# Editing an antibody Fv against a Roadblock/LAMTOR2 domain protein

The target, a Roadblock/LAMTOR2 domain-containing protein from Methanomicrobiales: MTEKHPLREKIQGFIDEIMALEGVEACALVSRDGLVMGKCFEQHIPASTFAAMSATMLASSEASASIVHIKPPHVVLAEADNATILVMGAGSGALITSLLNVSADITSVKGQLTELARRIGEEV

The starting Fv: VH: QVQLVQSGAEVRKPGASVTVSCKTSGYTSTGYAIVWVRQAPGQGLEWMGVIYIGNGKAYFAQKFKGRVTLTRDTSTSTVFMELSSLRSDDTAIYYCARFYYGEVLGFDDGDQDFWGQGTLVTVSS VL: DIVMTQSPLSLPVTPGEAASISCRSSQSLDDGFFGAELDWYLQKPGQSPQLLIYLASNRYTGVPHRFSGSGSGTEFTLKISRVEAEDVGVYYCMQSSIGITFGQGTKVEIK

Structure prediction before any mutation:
Amino acid sequence: MTEKHPLREKIQGFIDEIMALEGVEACALVSRDGLVMGKCFEQHIPASTFAAMSATMLASSEASASIVHIKPPHVVLAEADNATILVMGAGSGALITSLLNVSADITSVKGQLTELARRIGEEV
Amino acid sequence: QVQLVQSGAEVRKPGASVTVSCKTSGYTSTGYAIVWVRQAPGQGLEWMGVIYIGNGKAYFAQKFKGRVTLTRDTSTSTVFMELSSLRSDDTAIYYCARFYYGEVLGFDDGDQDFWGQGTLVTVSS
Amino acid sequence: DIVMTQSPLSLPVTPGEAASISCRSSQSLDDGFFGAELDWYLQKPGQSPQLLIYLASNRYTGVPHRFSGSGSGTEFTLKISRVEAEDVGVYYCMQSSIGITFGQGTKVEIK
Repeated sequence: MTEKHPLREKIQGFIDEIMALEGVEACALVSRDGLVMGKCFEQHIPASTFAAMSATMLASSEASASIVHIKPPHVVLAEADNATILVMGAGSGALITSLLNVSADITSVKGQLTELARRIGEEV
Repeated sequence: QVQLVQSGAEVRKPGASVTVSCKTSGYTSTGYAIVWVRQAPGQGLEWMGVIYIGNGKAYFAQKFKGRVTLTRDTSTSTVFMELSSLRSDDTAIYYCARFYYGEVLGFDDGDQDFWGQGTLVTVSS
Repeated sequence: DIVMTQSPLSLPVTPGEAASISCRSSQSLDDGFFGAELDWYLQKPGQSPQLLIYLASNRYTGVPHRFSGSGSGTEFTLKISRVEAEDVGVYYCMQSSIGITFGQGTKVEIK
């Protein structure tokens, strides 16, 4: 038994939980500075670039909220006709980014991801 | 002791399909991925695809353009790789491997890259 | 696709001699939180490949300390401080940042 990378093992468990949600096609756990902690993506998708852009989406939304004096957003949604990108903060050090298909129940996915994000934030 | 045991050698004609099985014994965790790699005679290693045991999702190298299907049967701890529309240049040894999750997906602890023994698939016209 | 280029492709060595194998990727592998997604494998004659080094520099469990990995970005090196007869085989680097890609292999032989 080794403790070389206990956080890496936990991250994979979280990725598996996210991917088990109905409607989730792909996901990543990302540090706030855009580095991939774990992912599950199609090969052709440059997941590290997507992760970096997702971190920017969250940071920009947080900055916008600050300018207009509202609380930092917990989630950012980019809804397209054929899919939705959902980005959610997970504690102060990480975020979840996910690709949801058209059949996803956004409200249900968001609720389940909120609880998971809380658990992730406790570990990171 | 974890072992990956693959099905036996296969001979096929061009245009046919082949299925290679990969059974995991000695460990039942679902927190890893099974990677499929082939090696043509005298050549290097070529990745074909990966299936994540925990969620059943599979991803494939672009080269194989829908010719490869990966499935799992968790009740028997077995993964299946099906390659369709075979060509003579598909003749190779096909390996399944459990990648150390930290390298592909964050493996921990005493883990090993468990590679199956390889399955020779011969495609001859 | 990320192309992995190894050099040399053939490396005859005398037992006890040091050996060094380089691996270059077509783009940076420094996108991971835990380090570069670069591994080294050894395939001994007649055997399946086995993991030696993961995340560029971490020795896998049971791998002798004469093996070491280093590098970042696009340049990576595997070193064997004193080659032994059991080290004969083909060494592969592998990236797992975008899909999976192996280098061409470096055949290490005792001369």

The site spans a helical face of the target (Leu7 to Ala20), strands carrying Glu25 and Leu35 to Cys40, and the loop from Phe41 to Pro46. Binder residues are marked VH or VL, and unmarked residues are the target's. Numbering is sequential along each chain. No experiment backs these structures or outcomes; all are predictions. Each round edits the best design so far and is compared with it.

## Round 1: VH Asp108Glu, VL Gly32Trp

Q: VH Asp108 grazes the target's Thr2, Glu3 and Lys4, while VL Gly32 grazes Leu35 and Val36. What happens when they become Glu and Trp?

A: The modelled interaction gets much weaker, with no reliable pose, and the starting design stays. Trp may be too bulky so near the target strand, though either edit could be responsible.

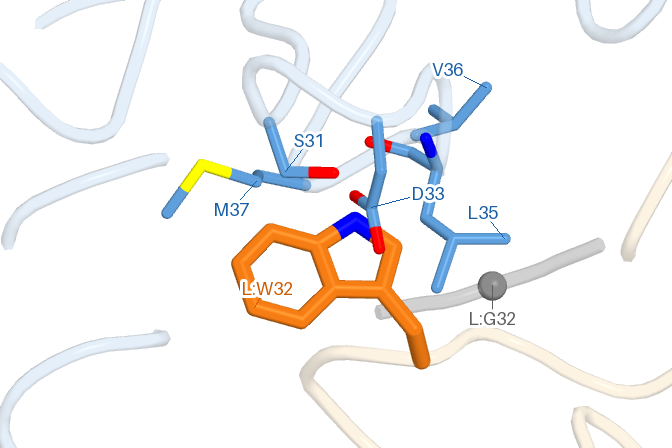
VL Gly32Trp laid onto the earlier pose near Leu35 and Val36, with the old side chain gray, the new one orange and target residues blue. The close-ups each come from a single predicted structure, whose polar contacts are dashed; the discussion ignores those that don't recur across predictions.

## Round 2: VH Tyr101Asp, Gly102Phe, Asp108Glu

Q: VH Tyr101 rests on Gln12, VH Gly102 has no lasting contact, and VH Asp108 skims the target's N-terminus. How do Asp, Phe and Glu fare there?

A: They weaken the modelled interaction and are dropped. The pose is uncertain, but lost packing at VH 101 or a less flexible CDR-H3 could contribute.

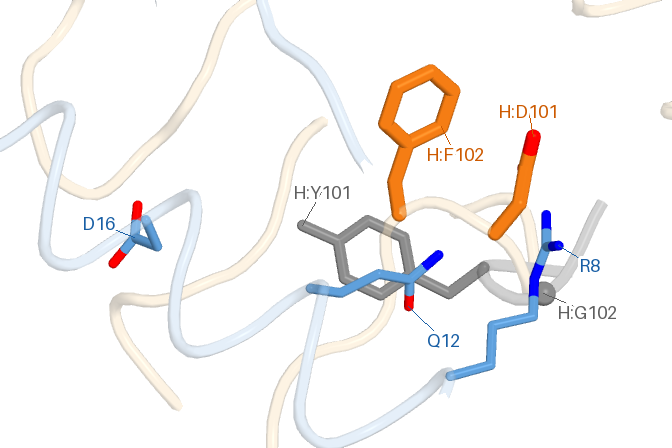
VH Tyr101Asp and Gly102Phe with the target's Arg8, Gln12 and Asp16.

## Round 3: VH Gly106Tyr, Gly110Asn, VL Phe34Leu

Q: Neither VH Gly106 nor VH Gly110 holds a steady contact, while VL Phe34 lies against Leu7, Arg8 and Met37. What follows from Tyr, Asn and Leu, respectively?

A: A much weaker modelled interaction, so none is kept. No dependable pose emerges. Leu may cover this largely nonpolar patch less well than a ring, but the VH edits could also matter.

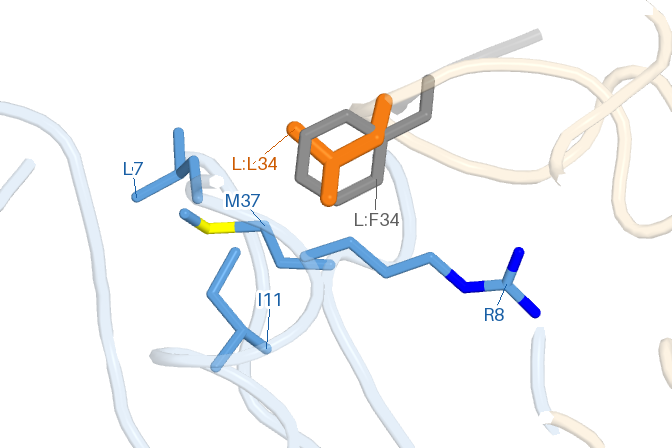
VL Phe34Leu with the target's Leu7, Arg8, Ile11 and Met37.

## Round 4: VH Gly106Asp, VL Phe33Tyr

Q: VH Gly106 has no regular partner. VL Phe33 sits against Ser31, Leu35 and Met37, and its backbone hydrogen-bonds to that of Val36. What do Asp and Tyr do?

A: The modelled interaction gets stronger, and both edits carry forward. VL Tyr33 keeps the old contacts, VH Asp106 finds no steady partner, and VL Glu37 gains a salt bridge with Arg8. The benefit may be indirect, as the edited residues' contacts do not explain it.

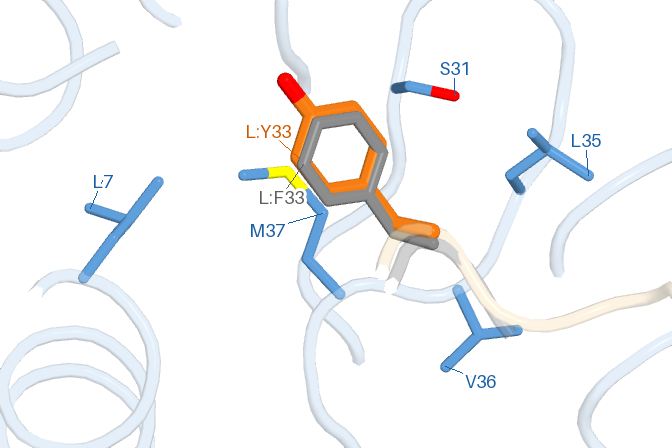
VL Phe33Tyr with the target's Ser31, Leu35, Val36 and Met37.

## Round 5: VH Tyr101Leu, Glu103Asn

Q: VH Tyr101 now lies on Arg8, with a backbone hydrogen bond to it, and VH Glu103 brushes Lys4, His5 and Glu9. What about Leu and Asn in their places?

A: The modelled interaction comes out weaker, and the pair is discarded. The pose shifts, leaving VH Leu101 only skimming Gln12, Ile15, Gly38 and Lys39, and VH Asn103 grazing Arg8. In this setting, CDR-H3 seems to lose its hold on the helix.

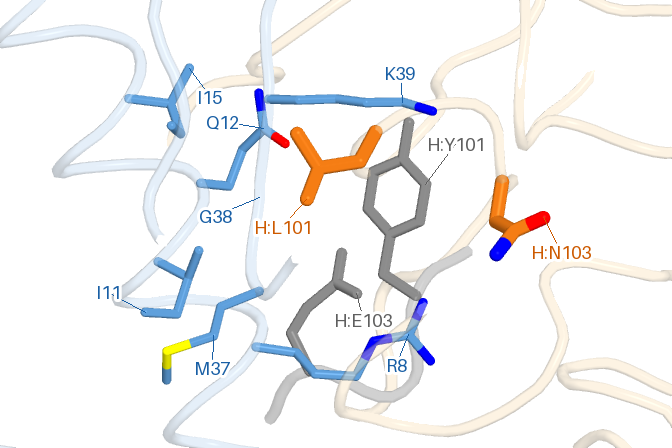
VH Tyr101Leu and Glu103Asn, with the old binder laid onto the new pose, near Arg8, Gln12, Ile15 and Lys39.

## Round 6: VL Gly32Asn, Asn58Asp, Ser97Arg

Q: VL Gly32 grazes Leu35 and Val36, VL Asn58 grazes Glu3, and VL Ser97 makes a backbone hydrogen bond to Lys39. How does the design respond to Asn, Asp and Arg?

A: Its modelled interaction gets much weaker, and the edits are set aside. VL Asn32 hydrogen-bonds to the Val36 backbone, VL Asp58 pairs with Lys4, and VL Arg97 adds a hydrogen bond to Ser48. However, the VH Asn55 hydrogen bond to Asp16 and the VL Glu37 salt bridge to Arg8 disappear. The new polar contacts may cost the wider fit.

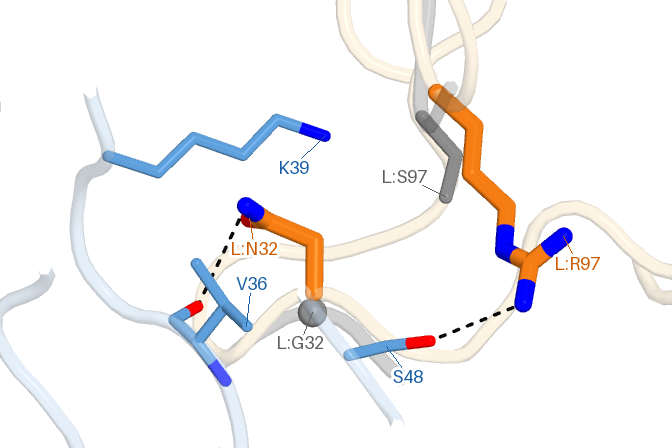
VL Ser97Arg and Gly32Asn with the target's Val36, Lys39 and Ser48.

## Round 7: VH Gly102Leu, VL Phe34Met, Tyr54Gly

Q: VH Gly102 shares a backbone hydrogen bond with His5, and VL Phe34 covers His5, Leu7, Arg8 and Met37. Framework residue VL Tyr54 hydrogen-bonds to the Glu3 backbone. What comes of Leu, Met and Gly?

A: The modelled interaction weakens sharply, no trustworthy pose remains, and nothing is kept. As in round 3, a flexible side chain may be a poor substitute for the VL Phe34 ring, though all three edited residues had contacts to lose.

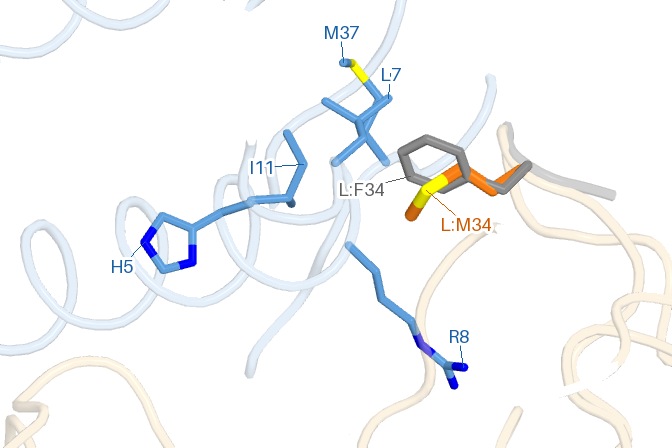
VL Phe34Met with the target's His5, Leu7, Arg8 and Met37.

## Round 8: VH Asn55His, Glu103Asn

Q: VH Asn55 hydrogen-bonds to Asp16 and leans on Met19, while VH Glu103 lightly meets Lys4, His5 and Glu9. What do His and Asn bring?

A: The modelled interaction is about unchanged, so the round 4 design stays. VH His55 keeps Met19 without the hydrogen bond, and VH Asn103 grazes Arg8. Neither that bond nor the charge at VH 103 appears essential.

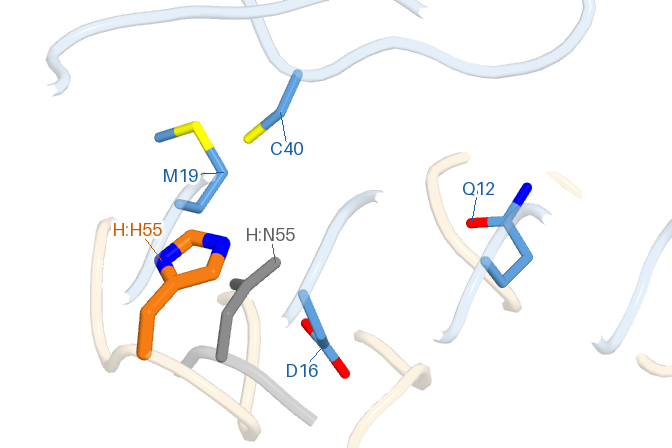
VH Asn55His with the target's Asp16 and Met19.

## Round 9: VH Glu103Lys, VL Leu55Phe

Q: VH Glu103 skims Lys4, His5 and Glu9, and VL Leu55 presses on Arg8. What if they become Lys and Phe?

A: The modelled interaction is far weaker, with no clear pose, and both are dropped. Lys could be repelled by Lys4 and Arg8, or Phe could crowd Arg8.

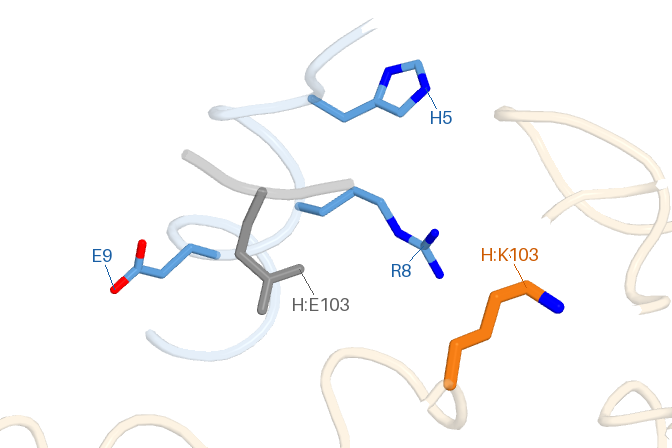
VH Glu103Lys laid onto the earlier pose near His5, Arg8 and Glu9.

## Round 10: VH Thr30Val, VL Tyr33Asn, Asn58Phe

Q: VH Thr30 grazes Asp16, and VL Asn58 grazes Glu3. VL Tyr33 covers Ser31, Leu35 and Met37 and pairs with the Val36 backbone. How do VH Val30, VL Asn33 and VL Phe58 fare?

A: They make the modelled interaction much weaker and are not retained. The pose is unresolved. Losing the VL 33 ring is a plausible cause, since small, polar Asn offers Leu35 and Met37 little nonpolar surface.

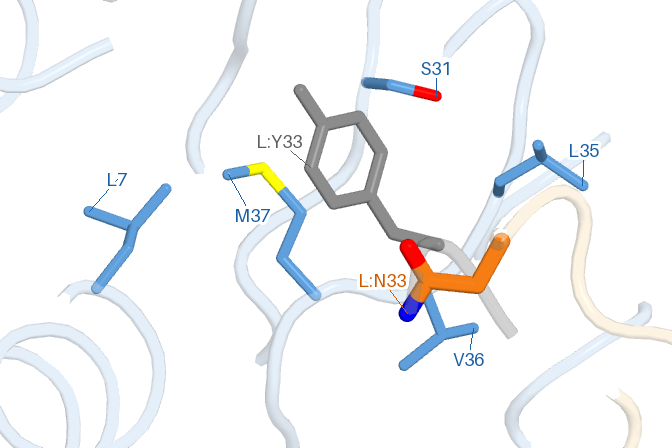
VL Tyr33Asn laid onto the earlier pose near Ser31, Leu35, Val36 and Met37.

## Round 11: VH Asp109Arg, VL Tyr33Asp

Q: VH Asp109 has no steady contact, and VL Tyr33 lies over Ser31 and the Leu35 to Met37 strand. What is the effect of Arg and Asp, respectively?

A: The modelled interaction weakens greatly, without a reliable pose, so the round 4 design remains. Asp would put a charge against nonpolar side chains and near the target's own Asp33. This fits a preference for a ring at VL 33, although the VH charge reversal may contribute.

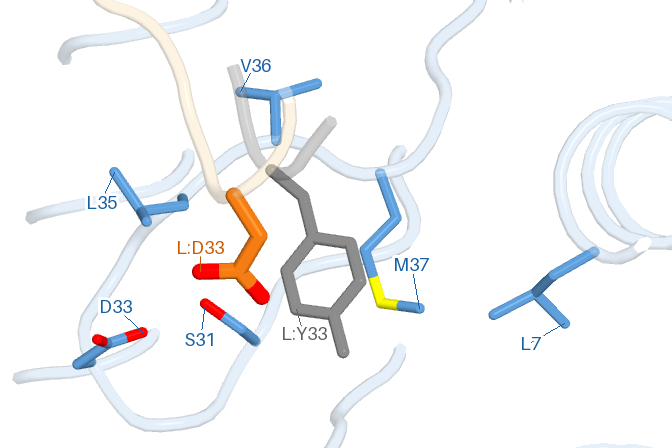
VL Tyr33Asp laid onto the earlier pose near the target's Asp33, Leu35 and Met37.

## Round 12: VH Asn55His, Lys57Arg, Leu105Asp

Q: VH Asn55 engages Asp16 and Met19, VH Lys57 rests on Cys40, and VH Leu105 has no lasting contact. What happens with His, Arg and Asp?

A: The modelled interaction gets stronger, and all three join the best design so far. VH Arg57 lies against Met19 and Glu25, hydrogen-bonds to the Val24 and Glu25 backbones, and forms a salt bridge with Glu25. VH His55 stays on Met19, VH Asp105 has no steady partner, and VL Leu55 gains His5. Arginine's ability to donate several hydrogen bonds may help, but no variant isolates it.

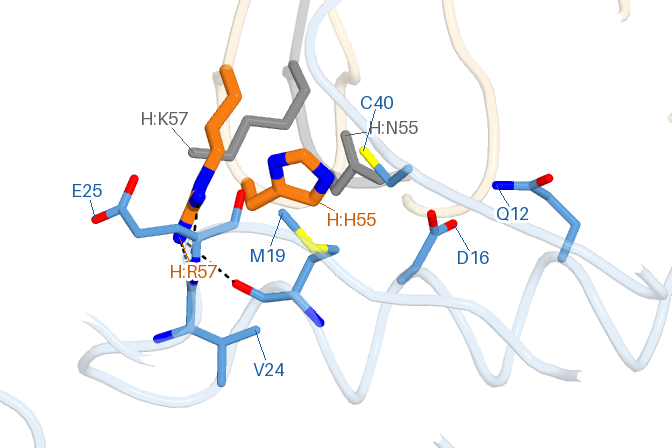
VH Lys57Arg and Asn55His with the target's Asp16, Met19, Val24 and Glu25.

## Round 13: VL Leu55Ser, Gly99His

Q: VL Leu55 lies against His5 and Arg8, and VL Gly99 just reaches Gln43. What do Ser and His change?

A: The modelled interaction becomes much weaker, and both are discarded. VL Ser55 trades packing for a hydrogen bond to Arg8. VL His99 rests on Gln43 and hydrogen-bonds to its backbone, but VH Arg57 loses its Glu25 salt bridge. Added bulk at VL 99 may nudge the Fv out of position.

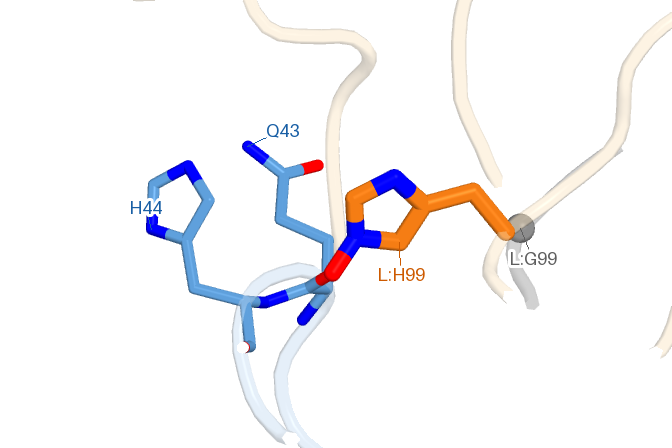
VL Gly99His with the target's Gln43 and His44.

## Round 14: VH Arg57Asn, VL Asp31Tyr

Q: VH Arg57 engages Met19, Val24 and Glu25. VL Asp31 pairs with the Val36 backbone and both leans on and hydrogen-bonds to Ser48. What results from Asn and Tyr?

A: The modelled interaction holds about level, and the round 12 design stays. VH Asn57 only grazes Met19, while VL Tyr31 keeps the Val36 bond and the packing on Ser48. Either the lost polar contacts are dispensable or the edits offset each other.

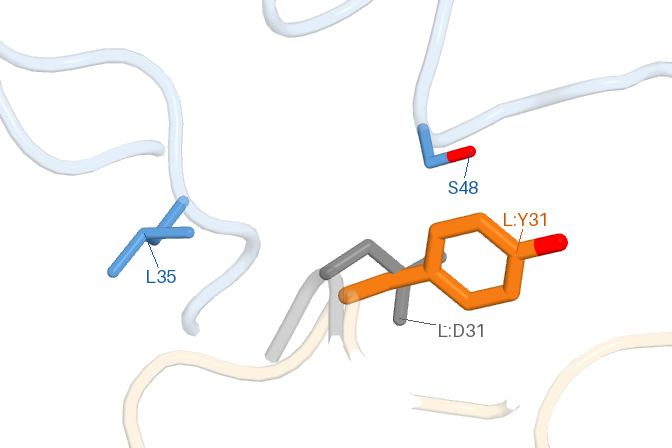
VL Asp31Tyr with the target's Leu35 and Ser48.

## Round 15: VL Tyr54Arg, Gly99Arg

Q: VL Tyr54 hydrogen-bonds to the Glu3 backbone and rests on His5, while VL Gly99 grazes Gln43. What if both become Arg?

A: A far weaker modelled interaction results, and neither is kept. VL Arg54 sits near the like charge of Arg8, and VL Arg99 contacts Gln43 as His did. VH Arg57 again loses its salt bridge, and VL Leu55 leaves His5. Repulsion and crowding may both contribute.

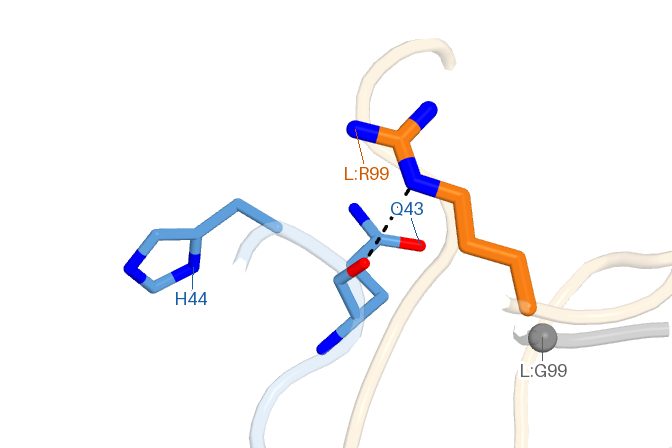
VL Gly99Arg with the target's Gln43 and His44.

## Round 16: VH Tyr101Leu, VL Asp31Gly

Q: VH Tyr101 now rests on Gln12, and VL Asp31 engages Ser48 and the Val36 backbone. How do Leu and Gly fare?

A: The modelled interaction gets stronger, and both are kept. VH Leu101 lies across Arg8, Glu9 and Gln12, while VL Gly31 keeps only the Val36 bond. VL Glu37 moves its salt bridge from Arg8 to Lys39, and VL Ser96 takes over the backbone hydrogen bond to Lys39 from VL Ser97. Given round 5, Leu's fit probably depends on the accompanying residues.

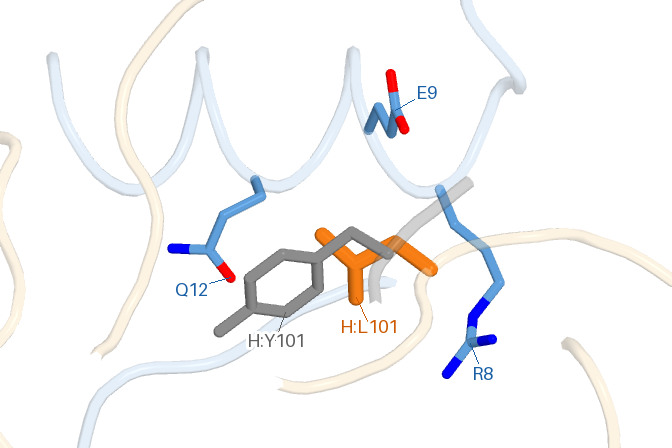
VH Tyr101Leu with the target's Arg8, Glu9 and Gln12.

## The resulting design

The best design overall comes from round 16: VH: QVQLVQSGAEVRKPGASVTVSCKTSGYTSTGYAIVWVRQAPGQGLEWMGVIYIGHGRAYFAQKFKGRVTLTRDTSTSTVFMELSSLRSDDTAIYYCARFYLGEVDDFDDGDQDFWGQGTLVTVSS VL: DIVMTQSPLSLPVTPGEAASISCRSSQSLDGGYFGAELDWYLQKPGQSPQLLIYLASNRYTGVPHRFSGSGSGTEFTLKISRVEAEDVGVYYCMQSSIGITFGQGTKVEIK

It carries VH Asn55His, Lys57Arg, Tyr101Leu, Leu105Asp and Gly106Asp, plus VL Asp31Gly and Phe33Tyr. Its modelled interaction is much stronger than the starting design's, and its interface is predicted with confidence.

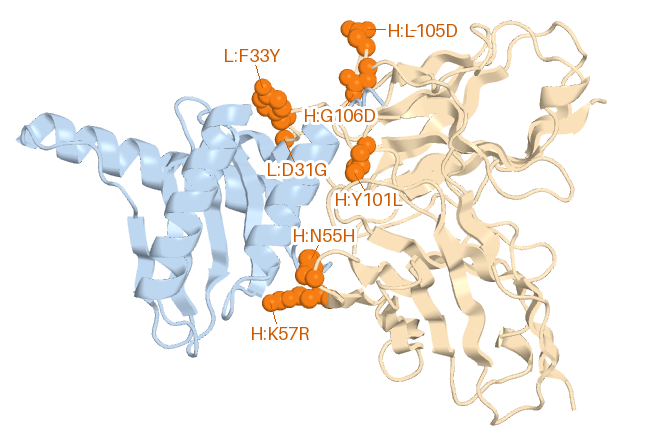
The final complex, with the target pale blue, the binder pale orange and side chains that differ from the start as orange spheres.

## What this target wants

These lessons are inferences, since every round combines edits. The predictions favor aromatic rings at VL 33 and 34, covering Leu7, Ile11, Leu35 and Met37, with CDR-L1 backbone hydrogen bonds to Val36. VL 31 bonds through its backbone and can be as small as Gly.

On the helical face, they favor Leu at VL 55 against Arg8 and, in the final setting, Leu at VH 101. VL Glu37 supplies an acidic partner for Arg8 or Lys39. VH Trp47, Tyr52 and Tyr59 provide aromatic packing from Cys40 to Gln43, and VL Ile98 meets Pro46. VH His55 and Arg57 suit the area around Met19 and Glu25, though Arg57 appears replaceable.

The predictions disfavor small polar residues at VL 33, nonaromatic ones at VL 34 and 54, and new positive charge near Arg8. They also disfavor replacing the glycines at VL 32, VL 99 and VH 102. Extra hydrogen bonds alone are a poor guide, since several variants gain them while their modelled interaction gets much weaker.